The target is a protein of the SMI1/KNR4 family (SUKH-1) from Selenomonas ruminantium.

Target sequence: MNYMELLDVNNGISDDVITAVEKEMKIKFPKEYRDFMLKYNGCEGEIGQLSYISMWKIEELEELNKSYSVEEFTPNFVYFGSDGGDMAYAFDFSAGEVSYIEFPFMSIDESDKEVLGATLDEFFMTLYKRR

Starting minibinder: NPLPTVAVVSYEVRRDPLHPNRYLVFMKLKDGSLGMASVEADKDGKDLEFTLEGNPSGEFEVTPEDLDRILADVKKLEAQ

Nothing here is measured in a lab: the structures and the effect of every change are computer predictions.

The first design puts arginine in place of the binder's Lys28 and leucine in place of Met36. Predicted binding is improved. The lysine only grazes the target's Glu72, whereas arginine, with its longer reach, forms a salt bridge to it. On the neighbouring strand, Leu36 keeps the target's Met106 and Ile108 and trades Phe73 for Ser107. Either substitution could account for the gain, and both are carried forward in the incumbent, the best design so far.

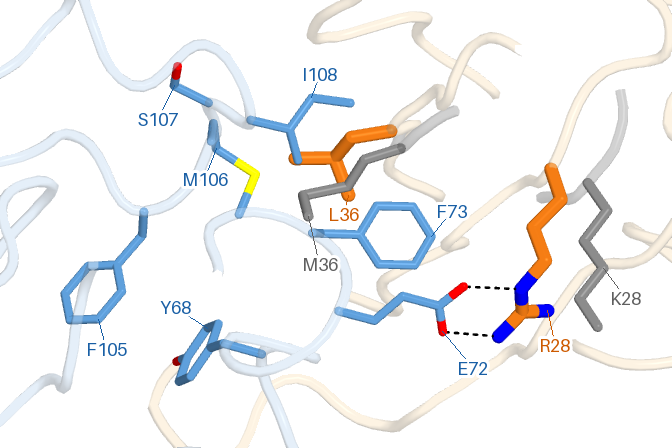
Leucine for Met36 and arginine for Lys28 near the target's Glu72, Phe73, Met106 and Ile108, with old side chains gray, new ones orange and target residues blue. These views use one predicted model apiece and draw its polar contacts as dashes; only those that persist from model to model count as bonds in the text.

The second design has lysine in place of Arg28, alanine in place of Leu34 and tryptophan in place of Glu53. The modelled interaction gets much weaker. Ala34 and Trp53 still touch the target's Phe73 and Met106, respectively, but the bridge to Glu72 disappears. Positive charge alone seems insufficient at position 28, though the smaller side chain at 34 may also cost something.

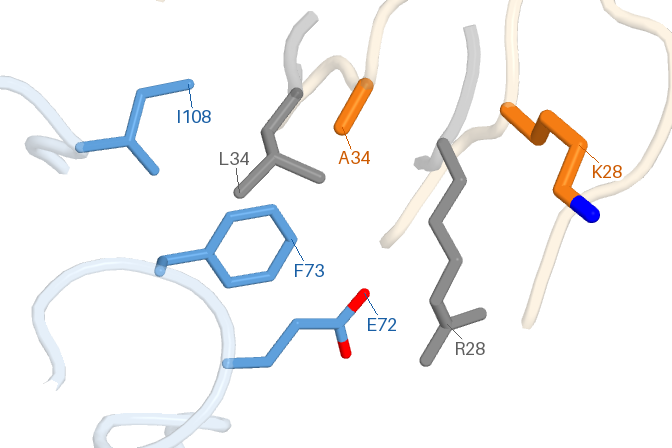
Alanine for Leu34 and lysine for Arg28, with the target's Glu72, Phe73 and Ile108.

Methionine in place of Arg14, aspartate in place of Phe26 and tyrosine in place of Leu36 are together predicted to impair binding severely. Arg14 hydrogen-bonds to the target's Ser69 and the backbone of Lys66, which methionine's side chain cannot do. Asp26 bonds to Ser69, but gives up the ring's contact with the target's Tyr68 and brings negative charge near Glu72. Tyr36 regains Phe73, apparently without making up for these losses.

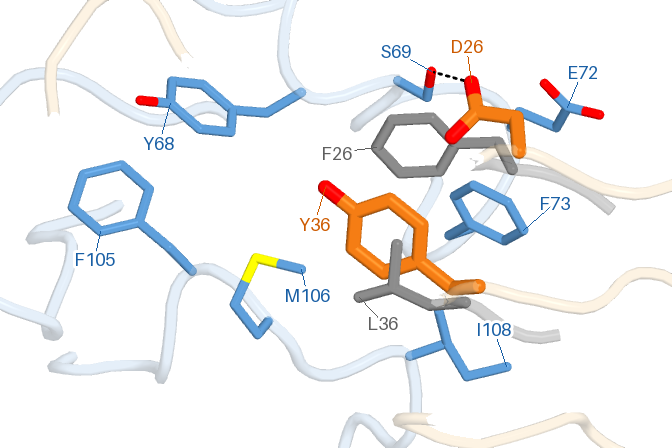
Tyrosine for Leu36 and aspartate for Phe26, with the target's Tyr68, Ser69, Glu72 and Phe73.

With aspartate in place of Glu12, phenylalanine in place of Leu18 and phenylalanine in place of Met27, predicted binding is essentially unchanged. The loop residue at 18 moves from the target's Phe105 to Trp56, Leu64 and Tyr68, a hydrophobic patch suited to a ring. Asp12 sits near the like-charged Glu72, and position 27 remains peripheral. Gains and losses may cancel, and the incumbent stays.

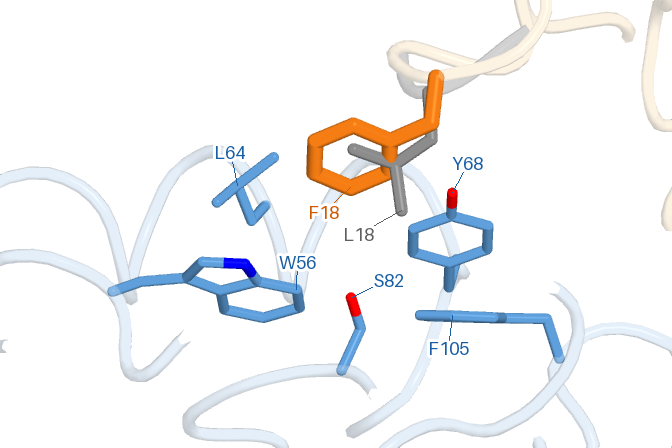
Phenylalanine for Leu18, with the target's Trp56, Leu64, Tyr68 and Phe105.

Next come histidine in place of Asp16 and tyrosine in place of Met27. Predicted binding is greatly reduced. His16 still rests against the target's Tyr68 but loses the aspartate's hydrogen bond, while Tyr27 makes no lasting contact. A carboxylate is a good partner for a tyrosine hydroxyl, so the missing bond is a plausible cause.

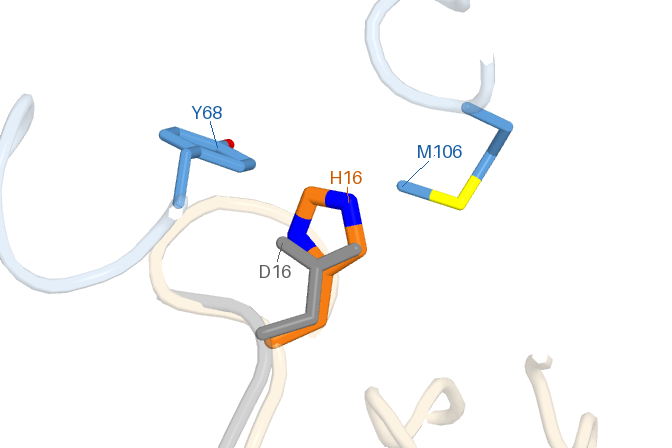
Histidine for Asp16, with the target's Tyr68 and Met106.

Serine in place of Pro17, leucine in place of Arg28 and isoleucine in place of Leu36 make the modelled interaction far weaker. The binder cannot be placed reliably, so only the old contacts offer clues. Pro17 lies against the target's Leu64, Ser67 and Tyr68 and probably stiffens its own loop, and leucine cannot replace the salt bridge at 28.

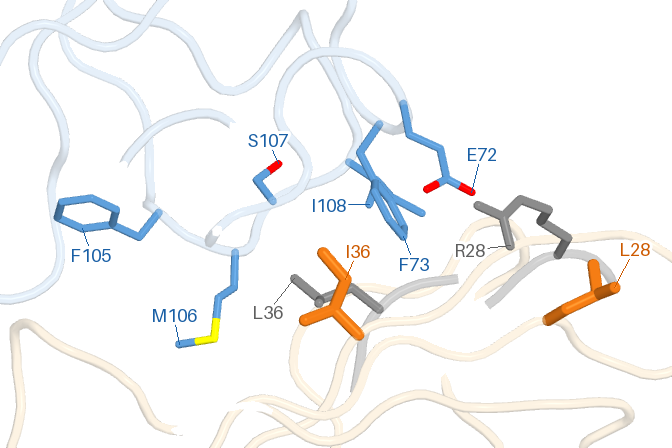
Isoleucine for Leu36 and leucine for Arg28, with the target's Glu72, Phe73, Met106 and Ile108.

Another design carries isoleucine in place of Leu18, lysine in place of Arg22 and isoleucine in place of Leu34. These conservative changes are predicted to impair binding sharply. Ile18 shifts to the target's Trp56, Leu64 and Tyr68, and Ile34 keeps Phe73. Lys22 loses the arginine's contact with Met106 and hardly reaches Asp86. That loss may matter, but the contacts do not fully explain so large a drop.

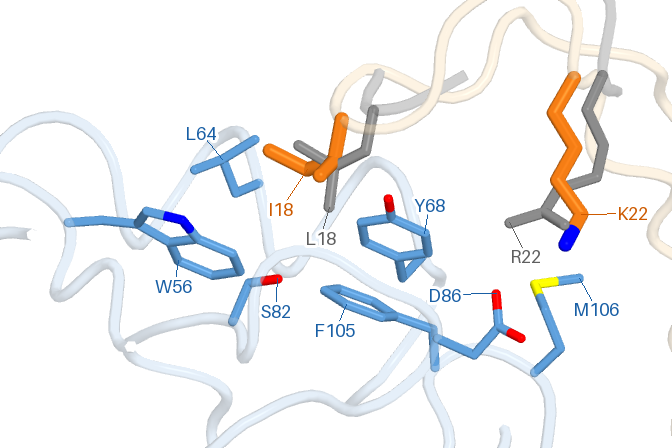
Isoleucine for Leu18 and lysine for Arg22, with the target's Trp56, Leu64, Tyr68, Asp86 and Met106.

With isoleucine in place of Val6, proline in place of Gly54 and glutamate in place of Leu67, the modelled interaction gets stronger. Positions 6 and 67 have no stable contact with the target, and 54 only brushes its Ile108 before and after. Elsewhere, the binder's Asn55 takes over from Pro56 against Ile108, His19 bonds to the target's Gly85 backbone, and Leu18 reaches Trp56. Proline may steady the loop, but the effect looks indirect. All three substitutions join the incumbent.

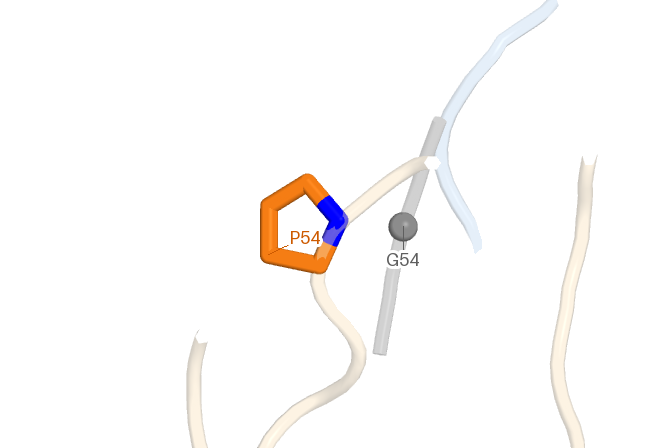
Proline for Gly54, with no target residue close enough to be drawn.

Leucine in place of Arg28, methionine in place of Leu34 and alanine in place of Gly35 follow, and predicted binding is much reduced. The target's Glu72 loses both its salt bridge and its contact with position 34. Met34 keeps Phe73, and Ala35 adds no real contact. The result again suggests that Glu72 needs a charged partner that can reach it.

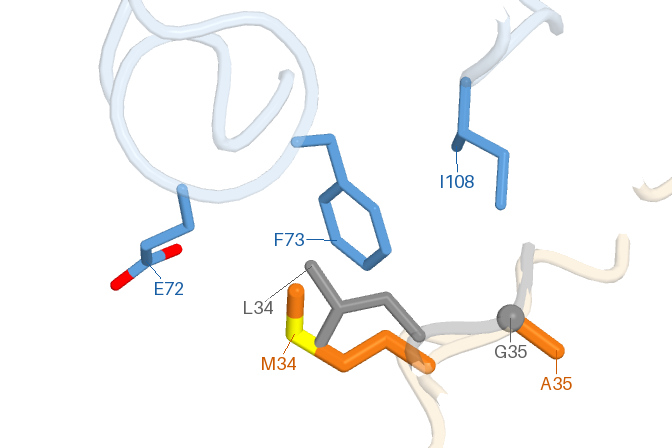
Methionine for Leu34 and alanine for Gly35, with the target's Glu72, Phe73 and Ile108.

The next design takes methionine in place of Arg14, asparagine in place of Pro17 and methionine in place of Leu34. This is predicted to impair binding heavily, and no dependable arrangement of the complex emerges. In the incumbent, Arg14 and Pro17 together cover the target's stretch from Leu64 to Ser69, so removing hydrogen-bond donors and a rigid ring at once may loosen that whole edge.

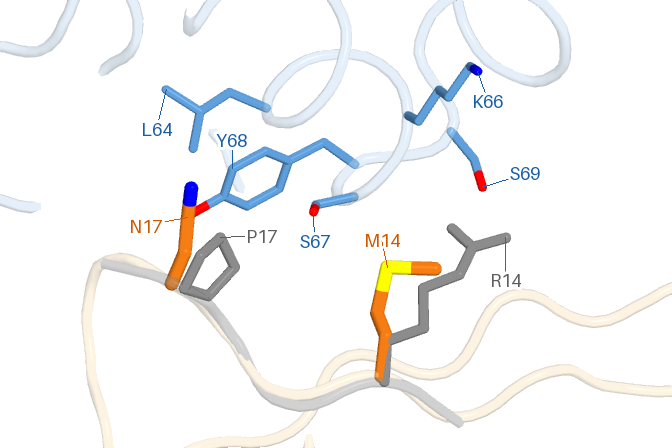
Asparagine for Pro17 and methionine for Arg14, laid onto the incumbent's pose beside the target's Leu64, Lys66, Ser67, Tyr68 and Ser69.

For tyrosine in place of His19, aspartate in place of Asn55 and serine in place of Pro56, the modelled interaction is far weaker. Tyr19 keeps the bond to the target's Gly85 backbone and also leans on that residue. Asp55 and Ser56, however, pull back from the target's Ile108 and Asp109. Added negative charge near an aspartate and a more flexible loop could both contribute.

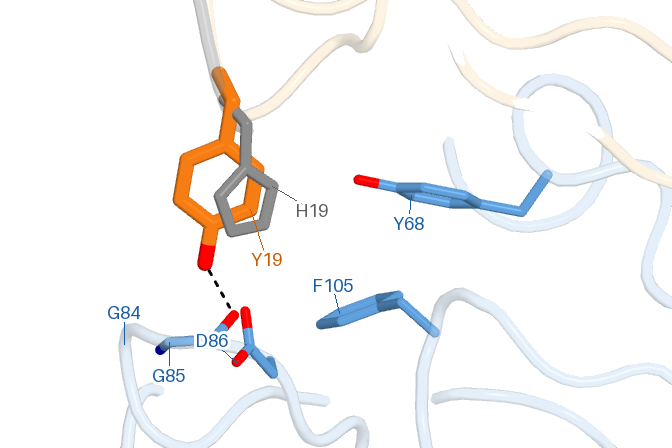
Tyrosine for His19, with the target's Gly85, Asp86 and Phe105.

Isoleucine in place of Arg22 and tyrosine in place of Leu24 greatly reduce predicted binding. Ile22 scarcely meets the target's Met106, while Tyr24 keeps Tyr68 and Met106 and adds Phe105. Meanwhile the binder's Arg14 loses its bond to Ser69, and Leu18 leaves Tyr68. The larger ring may gain its contact by displacing its neighbours.

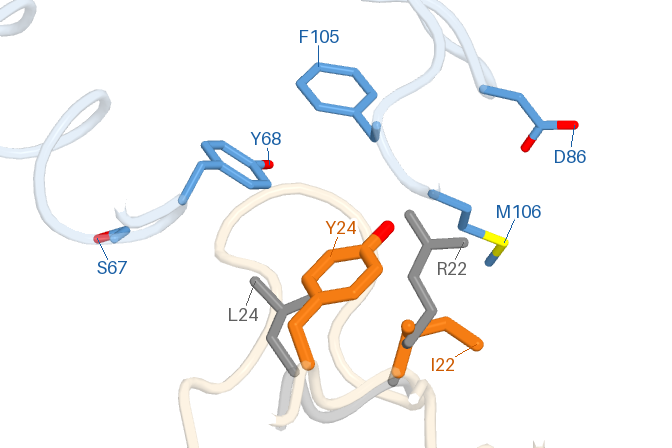
Tyrosine for Leu24 and isoleucine for Arg22, with the target's Tyr68, Asp86, Phe105 and Met106.

With proline in place of Leu24, tyrosine in place of Phe26 and tyrosine in place of Pro56, predicted binding falls steeply. Tyr26 adds a bond to the backbone of the target's Tyr68 and reaches Ile108, and Tyr56 moves from Asp109 to Ile108. Yet the binder's positions 24 and 18 both lose Tyr68. Proline lacks the backbone hydrogen used in strand pairing, so Pro24 may distort the sheet.

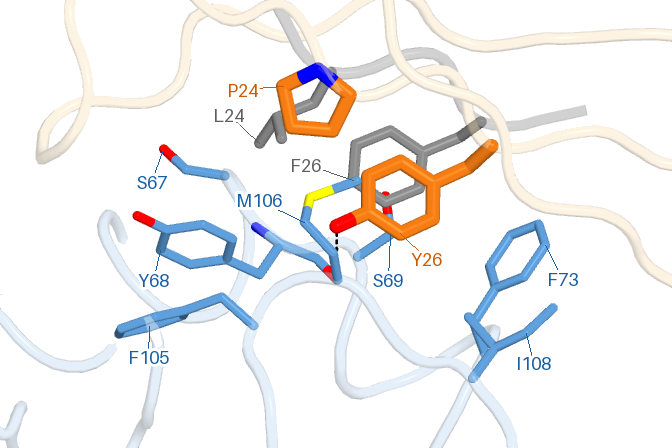
Tyrosine for Phe26 and proline for Leu24, with the target's Tyr68, Ser69, Phe73 and Met106.

Alanine in place of Tyr11, alanine in place of Glu53 and proline in place of Glu59 are predicted to improve binding. Positions 11 and 59 stay off the interface, and Ala53 touches the target's Met106 as the glutamate did. The binder's Pro54 now settles against Ser107 and forms a backbone-to-backbone hydrogen bond with Ile108, while His19 gains Phe105. Shedding two negative charges may suit this acidic target and let the loop sit closer. All three substitutions are kept.

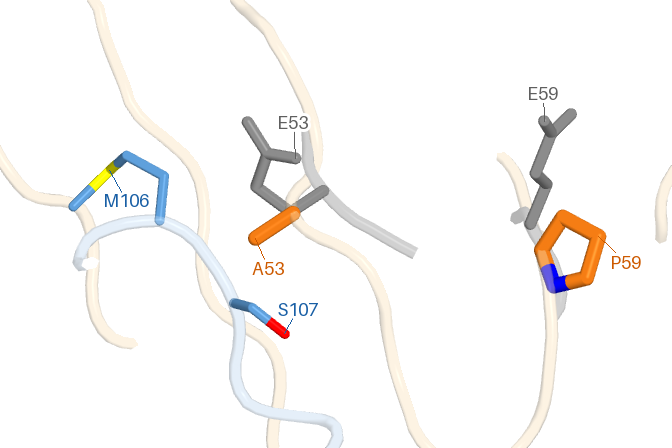
Alanine for Glu53 and proline for Glu59, with the target's Met106 and Ser107.

A design with phenylalanine in place of Arg14, isoleucine in place of Phe26 and proline in place of Leu36 has a much weaker modelled interaction. Its position on the target is uncertain. It gives up the arginine's hydrogen bonds and the ring that lies against the target's Tyr68 and Phe73, and it puts proline into a strand. Any of these could be responsible.

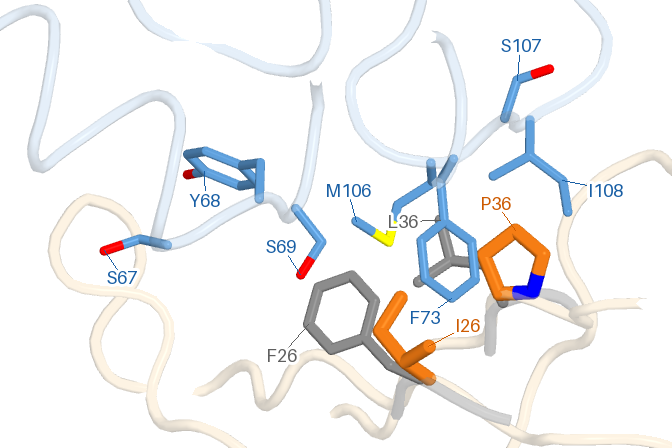
Isoleucine for Phe26 and proline for Leu36, laid onto the incumbent's pose beside the target's Tyr68, Phe73, Met106 and Ile108.

With serine in place of Arg14, isoleucine in place of Leu36 and glutamine in place of Pro54, predicted binding is sharply reduced. The short Ser14 bonds to the target's Ser67 backbone but misses Lys66 and Ser69. Ile36 keeps Met106 and Ile108, whereas Gln54 loses hold of the target altogether, including the backbone bond to Ile108. The losses at 14 and 54 are the likelier causes.

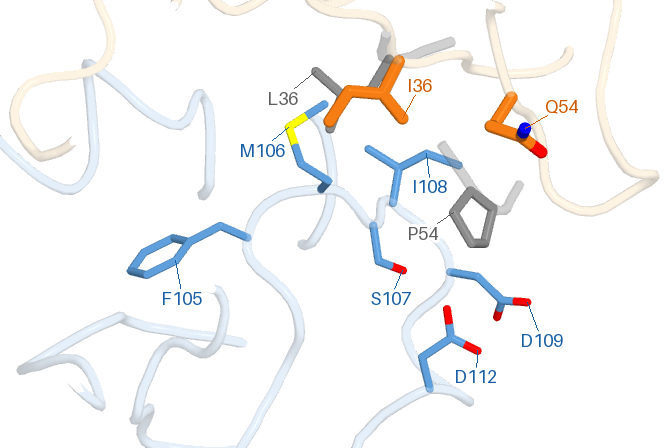
Isoleucine for Leu36 and glutamine for Pro54, with the target's Met106, Ser107 and Ile108.

The best design overall is therefore the incumbent, with Ile6, Ala11, Arg28, Leu36, Ala53, Pro54, Pro59 and Glu67. Its predicted binding is far better than that of the starting design, and its interface is modelled with confidence.

Final sequence: NPLPTIAVVSAEVRRDPLHPNRYLVFMRLKDGSLGLASVEADKDGKDLEFTLAPNPSGPFEVTPEDEDRILADVKKLEAQ

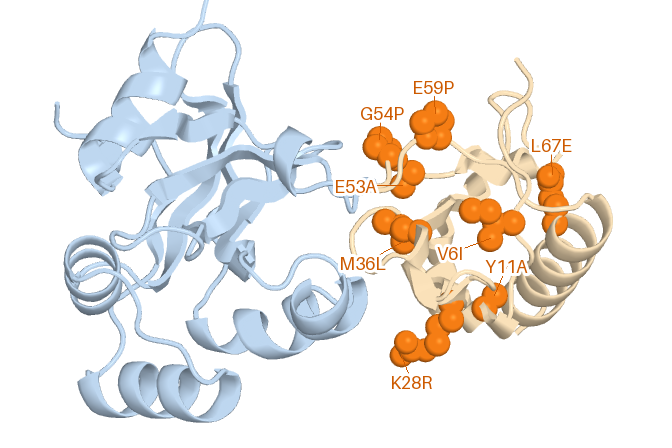
The whole final complex, with the target pale blue, the binder pale orange and side chains that differ from the start as orange spheres.

The predictions favor a hydrophobic centre bordered by well-placed polar groups, although no substitution was tested alone. The binder's Leu24, Phe26, Leu34 and Leu36 cover the target's Tyr68, Phe73, Met106 and Ile108. One loop adds Pro17 and a hydrophobic residue at 18, leucine or perhaps phenylalanine, against Leu64 and Tyr68. Another, with a small Ala53 followed by Pro54, Asn55 and Pro56, runs along the target from Met106 to Asp109.

Around this centre, the predictions favor arginine at 14 for the target's Lys66, Ser67 and Ser69, at 22 for Asp86 and Met106, and at 28 for Glu72, along with aspartate at 16 for Tyr68. They argue against replacing those arginines, even with lysine at 22 or 28. They also caution against new acidic groups at 26 or 55, proline within the contacting strands, removal of the interface loop prolines, and larger side chains that gain a contact at their neighbours' expense.